Mutating an antibody Fv against a four helix bundle protein

Target, a four helix bundle protein: MPFPFEKLDVYHRALSLVDEANKLSLTLKNNVPFSMLDQMNRAALSVPLNISEGCGRWGAKDHIHFFRISRGLVFELVPLIQILQKGGFINSITYQKIYGDLQAIAQMFTGLINSLERKLPVHAT

Starting Fv, with VH and VL each numbered sequentially: VH: QVQLVQSGAEVKKPGSSVKVSCKASGGISSEHVISWVRQAPGQGLEWMGRIFISFGLKNYAQKFQGRVTITADKSTSTAYMELSSLRSEDTAVYYCARLDYYEEYDVLVMDYWGQGTLVTVSS VL: DIQMTQSPSSVSASVGDRVTITCRASQGIDKNLAWYQQTPGKAPKLLIYAADKLQSGVPSRFSGSGSGTDFTLTISSLQPEDFATYYCQQNFDIRLTFGPGTKVDIK

Backbone model:
């Protein structure tokens, strides 16, 4: 029986994002400071980890909280890849692929958050 | 207006090193990439490497890997290219150029060039 | 690394002539190609970027075309100041490369 988060399309997209980040880091390891690559890899890895943590909690507010954390980590990756593109350290095909994936994943989180927010009681604290 | 001013001509002996400077009048912004290009007498252009100053991102052409070091000093708005283990075939004019990102087309271009620095390697 | 070739290596032409220079990449580079003009004793000057976009201040007699591996620079009516060497340059790869250059000489 699969875990609940394995049914989410955003979870599988987040796993693919981790793979993309790792592949990019390997191609850049001699050109980009380790601290920047480490930050990129940790942010990418934390996206699916926060999805799974949110699904391990009881309640829509906790799900929303961890989906917001995951979306924030996707947002953190955007300036990192934009720095690489602006410096010429990734080609336009690679940049557009990763940027598009980040955008799609962020939109999926926004949809999930909005859906869960509509199910919350009006006077929840 | 940005202008790139390079250090003066140098005469070097084989086996030594040379360090060429490139200063942006009006400063080098944290968003700028400085590229180095050389041209031996009667020859074409050779890209040597680049530095994205604010983020410490660098890469070098394979031909120069291990002999070239590109650095920058933000406080003086100056980029540097150092070439070691000089040989007579390293006699060339060395240019710095600003590599600018044109975002409406997602391309990088060298649209501002220094005047060049002649480095002569002779015994 | 991506190798760039240019043809012809030189051309002799008269004022008013149409000049066409070709550039070929060893692999697809999409439109990540620039053209530079260099007159003797001076730094190169950007003419064309993104294969077919004219840099500000460059006369409209210059035009670029192509995508992928095959690119062309055209000077529609050669002027005295256009006698120079022209270089293509790819910026698709992390390691930039120039073509060997095409010298345009007065006939």
């Amino acid at each position: 029986m699969p875990f609940p988060f394995e049914k989410l399309d955003v979870y599988h997209r987040a796993l693919s994002l981790v793979d993309e980040a790792n592949k990019l880091s390997l191609t850049l390891k001699n050109n980009v400071p380790f601290s920047m690559l480490d930050q990129m890899n940790r942010a990418a890895l934390s996206v699916p980890l926060n999805i799974s943590e949110g699904c391990g909690r009881w309640g829509a507010k906790d799900h929303i909280h961890f989906f917001r954390i995951s979306r924030g980590l996707v947002f953190e990756l955007v300036p990192l890849i934009q720095i690489l593109q602006k410096g010429g350290f990734i080609n336009s095909i690679t940049y557009q692929k990763i940027y598009g994936d980040l955008q799609a994943i962020a939109q999926m989180f926004t949809g999930l958050i909005n859906s869960l927010e509509r199910k919350l009681p009006v006077h929840a604290t | 207006q940005v202008q790139l001013v390079q250090s003066g001509a140098e005469v070097k002996k084989p086996g030594s090193s040379v360090k060429v400077s490139c200063k942006a009048s009006g400063g080098i912004s944290s968003e700028h990439v400085i590229s180095w290009v050389r041209q031996a007498p009667g020859q074409g252009l050779e890209w040597m490497g680049r530095i994205f100053i604010s983020f410490g991102l660098k890469n070098y052409a394979q031909k120069f890997q291990g002999r070239v070091t590109i650095t920058a000093d933000k406080s003086t708005s100056t980029a540097y290219m150092e070439l070691s283990s000089l040989r007579s075939e390293d006699t060339a004019v060395y240019y710095c150029a600003r590599l600018d990102y044109y975002e409406e087309y997602d391309v990088l271009v060298m649209d501002y060039w220094g005047q060049g620095t002649l480095v002569t390697v002779s015994s | 690394d991506i190798q760039m070739t240019q043809s012809p290596s030189s051309v002799s032409a008269s004022v008013g002539d149409r000049v066409t220079i070709t550039c070929r990449a060893s692999q697809g580079i999409d439109k990540n190609l620039a053209w530079y003009q260099q007159t003797p004793g001076k730094a190169p000057k950007l003419l064309i970027y993104a294969a077919d976009k004219l840099q500000s201040g460059v006369p409209s007699r210059f035009s670029g075309s192509g995508s992928g591996t095959d690119f062309t620079l055209t000077i529609s009516s050669l002027q005295p100041e256009d006698f120079a060497t022209y270089y293509c340059q790819q910026n698709f790869d992390i390691r930039l490369t120039f073509g060997p250059g095409t010298k345009v000489d007065i006939k």

The structures and the effect of every mutation were predicted computationally, not measured.

Variant 1. VH Y101H/VL F92S changed an aromatic residue in each CDR3 of the starting design, the first parent. VH Y101 had rested against target Q85 and K86, and VL F92 against target N91 and I93. The variant ranked lower. Histidine kept the tyrosine's contacts, whereas serine only grazed target N91 and lost I93. The missing VL ring was a plausible cause, although this pair alone could not separate the two effects.

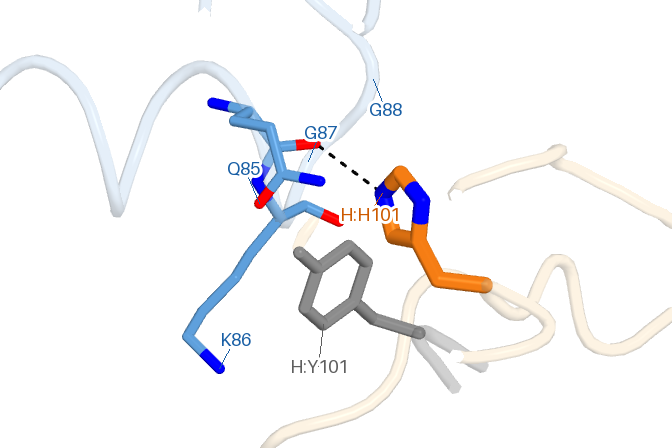
VH Y101H near target Q85, K86, G87 and G88, with the old side chain gray, the new one orange and target residues blue. Here and below, any dashes link polar atoms that lie close in one sampled model; some don't hold up in repeat predictions, and the text doesn't count them.

Variant 2. VH L108E put a charge in CDR-H3, where leucine had lightly brushed target Q85, K86, G87 and G88. The calculation strongly disfavored it. No reliable complex emerged, so the reason could only be inferred from the parent. These target residues form the C-terminal end of a helix, whose exposed carbonyl oxygens would be poor neighbors for a carboxylate.

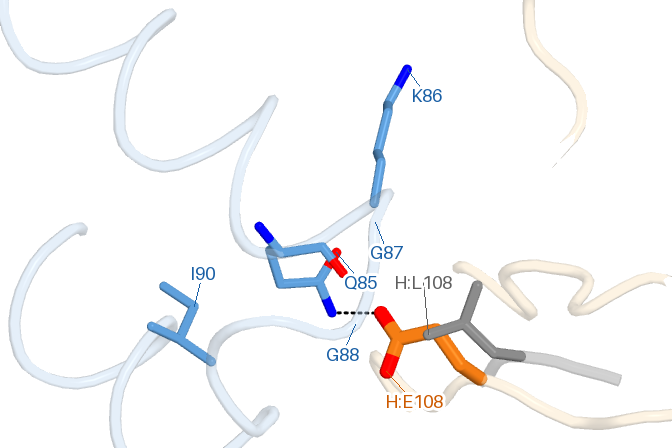
VH L108E beside target Q85, K86, G87, G88 and I90.

Variant 3. In CDR-H2, VH F52R replaced a ring that lay against target I83, K86 and G87. This variant ranked below the parent. Arginine still touched target I83 and hydrogen-bonded to its backbone, but lost K86 and G87. Contacts also appeared between VH L57 and target L84, VH L108 and target G87, and VL I94 and target I90. These gains apparently did not make up for losing a flat, nonpolar cover over the helix end.

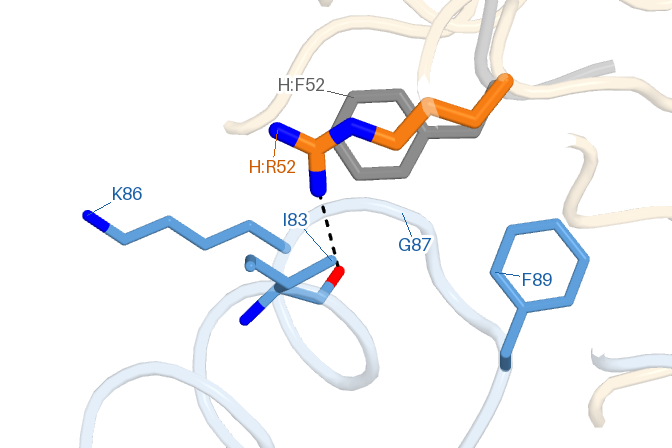
VH F52R with target I83, K86, G87 and F89.

Variant 4. VH L57T/Y101N introduced two smaller, polar side chains. VH L57 had sat against target V32, P33 and F89, and VH Y101 against target Q85 and K86. The pair ranked far lower, and the Fv could not be placed with confidence. Threonine may have covered the hydrophobic patch poorly, but the loss of the tyrosine could also have contributed.

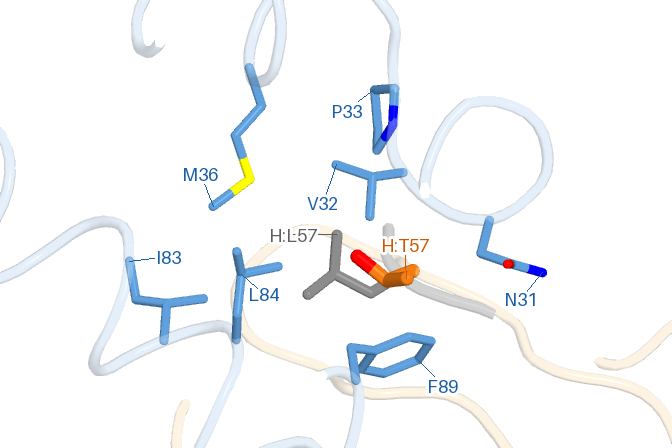
VH L57T, laid onto the parent's pose, near target V32, P33, M36, I83, L84 and F89.

Variant 5. VH G56M/Y101R altered a glycine that skimmed target N31 and P33, along with the tyrosine on target Q85 and K86. The ranking was essentially unchanged, and the parent was retained. Methionine made only a glancing contact with target P33. Arginine lay against target Q85 and hydrogen-bonded to its backbone, while VH K58 lost a backbone hydrogen bond to target N31. Small gains and losses may have cancelled.

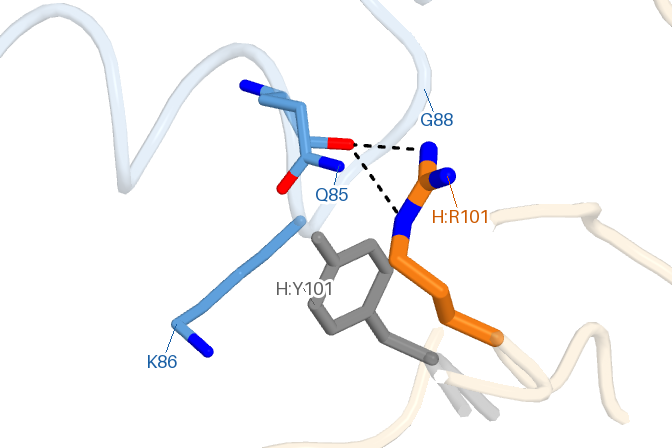
VH Y101R next to target Q85, K86 and G88.

Variant 6. VH F55N/N59I made one CDR-H2 position polar and another nonpolar. VH F55 had contacted target I83, and VH N59 had contacted target N31 and F89. The combination was heavily disfavored. With no dependable pose, the new contacts could not be read. Uncovering target I83 and crowding target N31 with a branched side chain were both possible explanations.

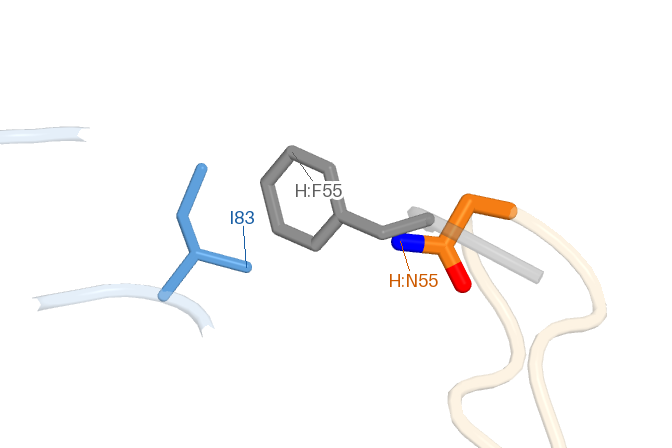
VH F55N, superimposed on the parent's pose, with target I83.

Variant 7. VH L57M, on its own, exchanged the leucine on target V32, P33 and F89 for a longer, unbranched side chain. It ranked higher and became the parent. Methionine kept target V32 and F89, gave up P33, and reached the helical residues M36, I83 and L84. Its flexibility probably let it settle farther into the hydrophobic patch between the helices than leucine could.

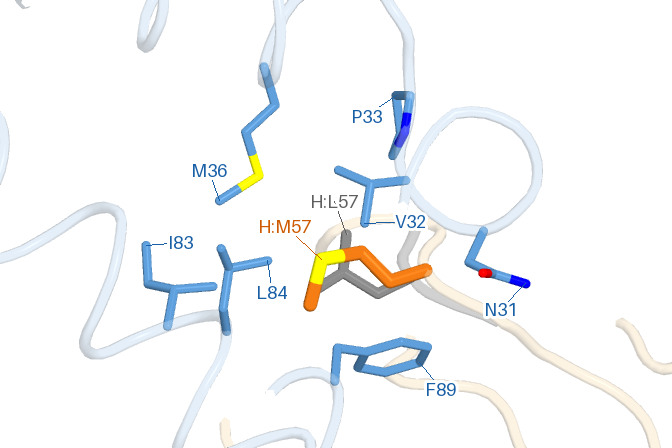
VH L57M among target V32, P33, M36, I83, L84 and F89.

Variant 8. VH Y101H was now made alone, again replacing the ring on target Q85 and K86. The calculation had no clear preference, and the tyrosine stayed. Histidine touched the same residues, so a smaller, more polar ring seemed adequate here. This pointed to VL F92S as the likelier liability in variant 1, with the caveat that the two parents differed.

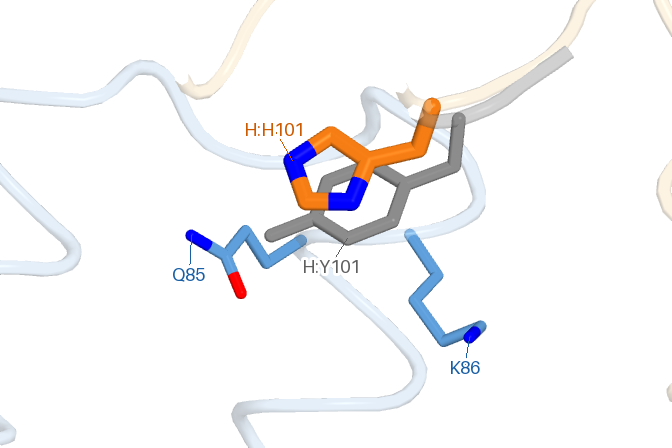
VH Y101H alongside target Q85 and K86.

Variant 9. VH Y101V/VL D30N changed the tyrosine on target Q85 and K86 and a CDR-L1 aspartate that had no consistent target contact. The pair was disfavored. Valine retained both contacts, and asparagine just reached target I93. VH E31 even gained a salt bridge to target K86, and VH D106 a hydrogen bond to target Q96. The contacts did not explain the lower rank.

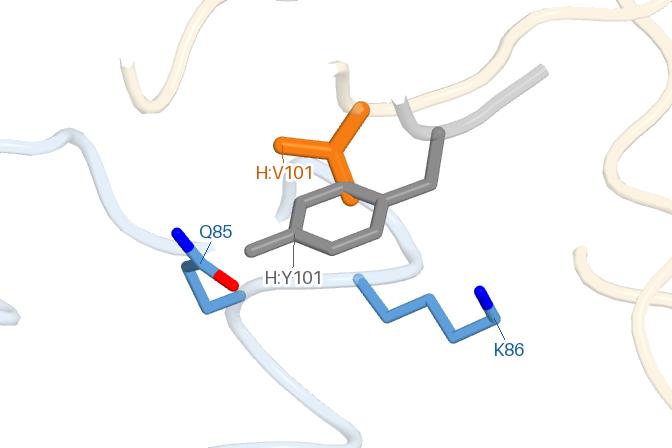
VH Y101V with target Q85 and K86.

Variant 10. VH Y101W/VL F92K enlarged the ring on target Q85 and K86 and put a charge in place of the ring on target I93. The result ranked lower than the parent. Tryptophan extended to target Q82 and Y95, lysine still touched target I93, and VH D106 gained contacts with target S92 and Y95. Meanwhile, VH M57 traded target I83 for P33, and VH K58 lost its backbone-to-backbone hydrogen bond with target N31. Either the disturbance of CDR-H2 or lysine's poorer match to an isoleucine could have outweighed the gains.

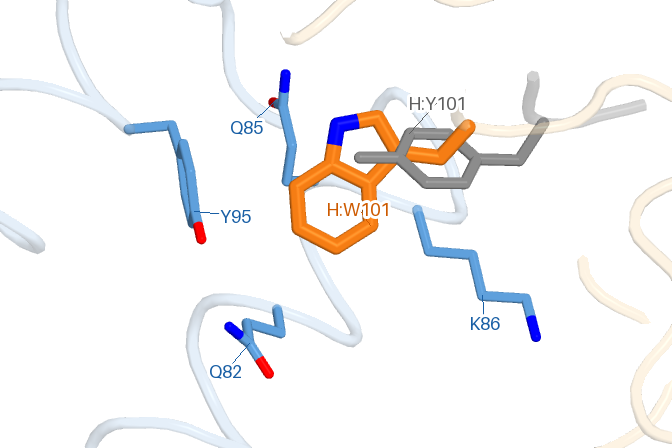
VH Y101W near target Q82, Q85, K86 and Y95.

Variant 11. VH G56F/M57I changed adjacent residues: the glycine at the edge of target N31 and P33, and the methionine on target V32, M36, I83, L84 and F89. It ranked far lower. Phenylalanine added no real contact, and isoleucine no longer reached target I83 or L84. That fitted the idea that VH position 57 benefits from length, though a bulky replacement for glycine might also have strained the loop.

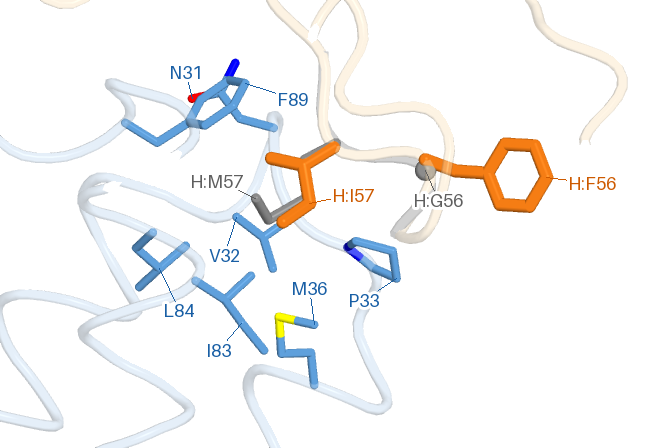
VH G56F/M57I with target N31, V32, P33, M36, I83, L84 and F89.

Variant 12. VH R50W/VL F92L replaced an arginine that hydrogen-bonded to the backbone of target G87 and G88 and leaned on G88 and F89, together with the ring on target I93. The calculation strongly disfavored the pair and gave no trustworthy arrangement of the complex. A rigid, neutral tryptophan probably could not reproduce arginine's bonds at the helix end, but the share due to VL F92L remained unknown.

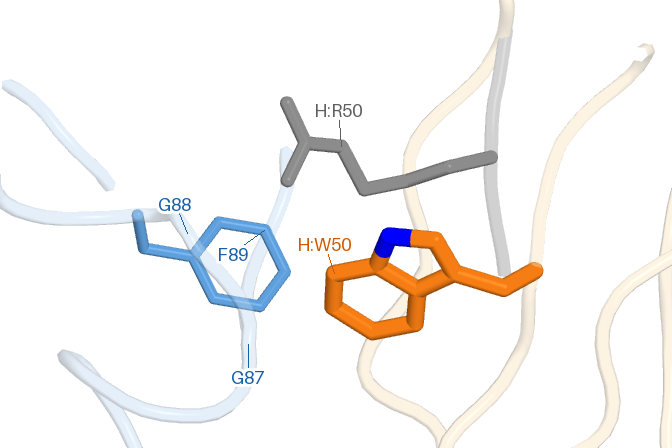
VH R50W beside target G87, G88 and F89.

Variant 13. VH G56D/VL I94M changed the glycine that skimmed target N31 and P33 and a CDR-L3 isoleucine that touched target F89. This variant was favored, and both mutations were carried forward. Aspartate remained marginal to the interface, while methionine kept target F89 and added N31. VL N32 also gained a hydrogen bond to target S92. Methionine's reach offered the more visible explanation, but an effect of aspartate on loop shape could not be excluded.

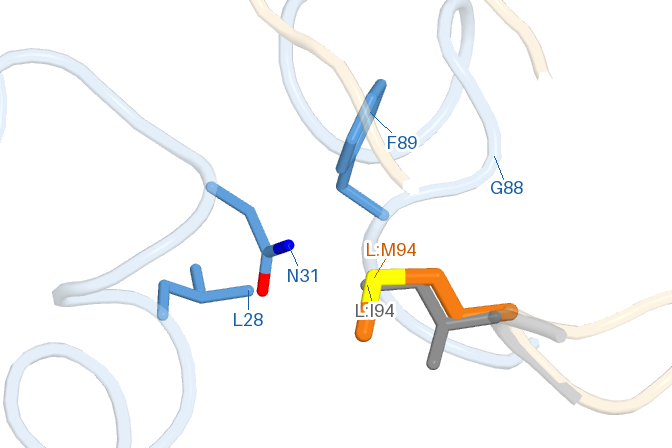
VL I94M near target L28, N31, G88 and F89.

Variant 14. VH R50K/D106L altered both CDR-H2 and CDR-H3. In the parent, VH R50 hydrogen-bonded to the backbone of target G87 and lay on G88 and F89, while VH D106 only grazed target Q85 and Q96. The variant ranked higher and became the new parent. Lysine kept the packing and bonded to the backbone of target G88. Leucine rested on target Y95 and Q96, with its own backbone hydrogen-bonded to target Q85, although VH F55 lost a contact with target M36. Adding nonpolar contact while preserving the positive charge probably helped, but neither mutation was tested alone.

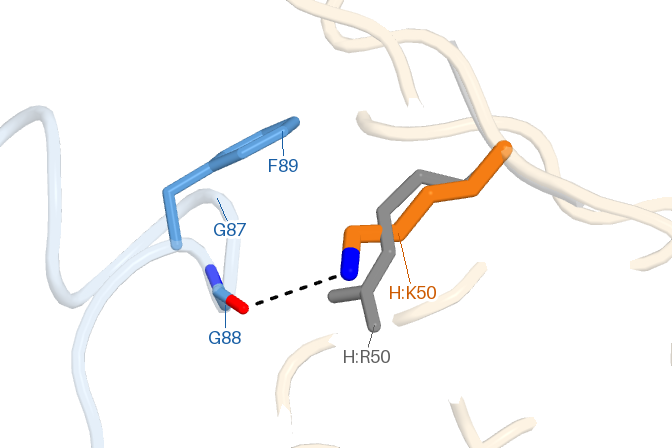
VH R50K with target G87, G88 and F89.

Variant 15. VH F55P substituted proline for the CDR-H2 ring on target I83. It was disfavored by the calculation. Proline touched both target M36 and I83, but nearby VH M57 lost target M36 and L84. Proline's restricted backbone may have reshaped the loop and drawn the methionine partly out of its patch.

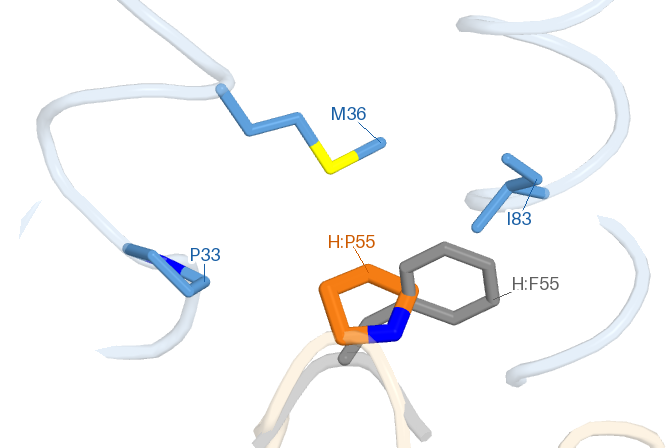
VH F55P next to target P33, M36 and I83.

Variant 16. VH V33D/F52L changed a CDR-H1 valine in faint contact with target K86 and G87, and the ring on target I83, K86 and G87. The pair ranked far below the parent. Aspartate found no consistent partner, and leucine contacted target G87 and F89 but not I83 or K86. VH M57 lost target M36 and L84, and VH L106 lost target Q96. New contacts from VH F55 to target M36 and from VH Y101 to target Q85 evidently did not compensate. Either mutation could have unsettled the surrounding loops.

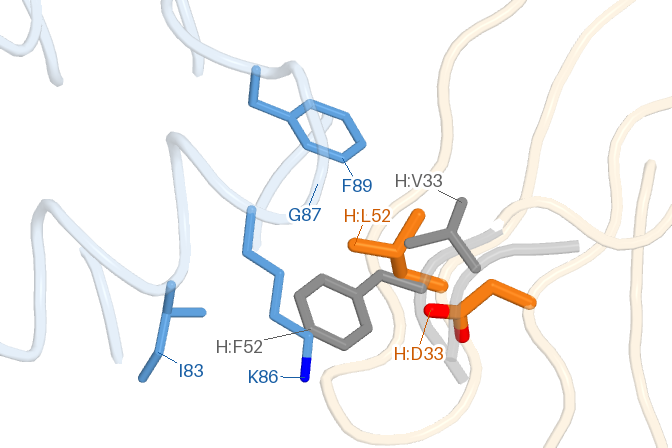
VH V33D/F52L with target I83, K86, G87 and F89.

The best design overall was variant 14, carrying VH R50K/G56D/L57M/D106L and VL I94M. It ranked far higher than the starting Fv, and its interface was predicted with confidence.

Final sequences: VH: QVQLVQSGAEVKKPGSSVKVSCKASGGISSEHVISWVRQAPGQGLEWMGKIFISFDMKNYAQKFQGRVTITADKSTSTAYMELSSLRSEDTAVYYCARLDYYEEYLVLVMDYWGQGTLVTVSS VL: DIQMTQSPSSVSASVGDRVTITCRASQGIDKNLAWYQQTPGKAPKLLIYAADKLQSGVPSRFSGSGSGTDFTLTISSLQPEDFATYYCQQNFDMRLTFGPGTKVDIK

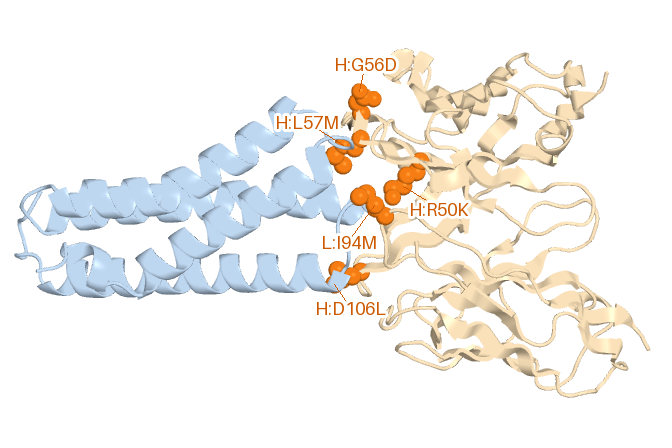
The whole final complex, with the target pale blue, the binder pale orange and side chains that differ from the start shown as orange spheres.

Against this target, the predictions favored an interface built around CDR-H2. A long, flexible, nonpolar methionine at VH 57 best covered target V32, M36, I83, L84 and F89, while phenylalanines at VH 52 and 55 lay on target I83. A positively charged hydrogen-bond donor at VH 50, lysine or arginine, suited the backbone at target G87 and G88. The backbone of VH K58 bonded to target N31, and VH N59 touched target F89.

Around that center, the preferred design had methionine at VL 94 against target N31 and F89, leucine at VH 106 against target Y95 and Q96, and phenylalanine at VL 92 against target N91 and I93. The evidence for these three came only from paired mutations. VH 101 tolerated histidine, but no variant that replaced its tyrosine ranked higher.

The predictions argued against glutamate at VH 108 beside the helix end, arginine at VH 52 and proline at VH 55. Less directly, they also argued against β-branched residues at VH 57, tryptophan at VH 50 and removal of the VL 92 ring. Extra peripheral contacts did not rescue variants in which VH 57 lost part of its reach into the hydrophobic patch.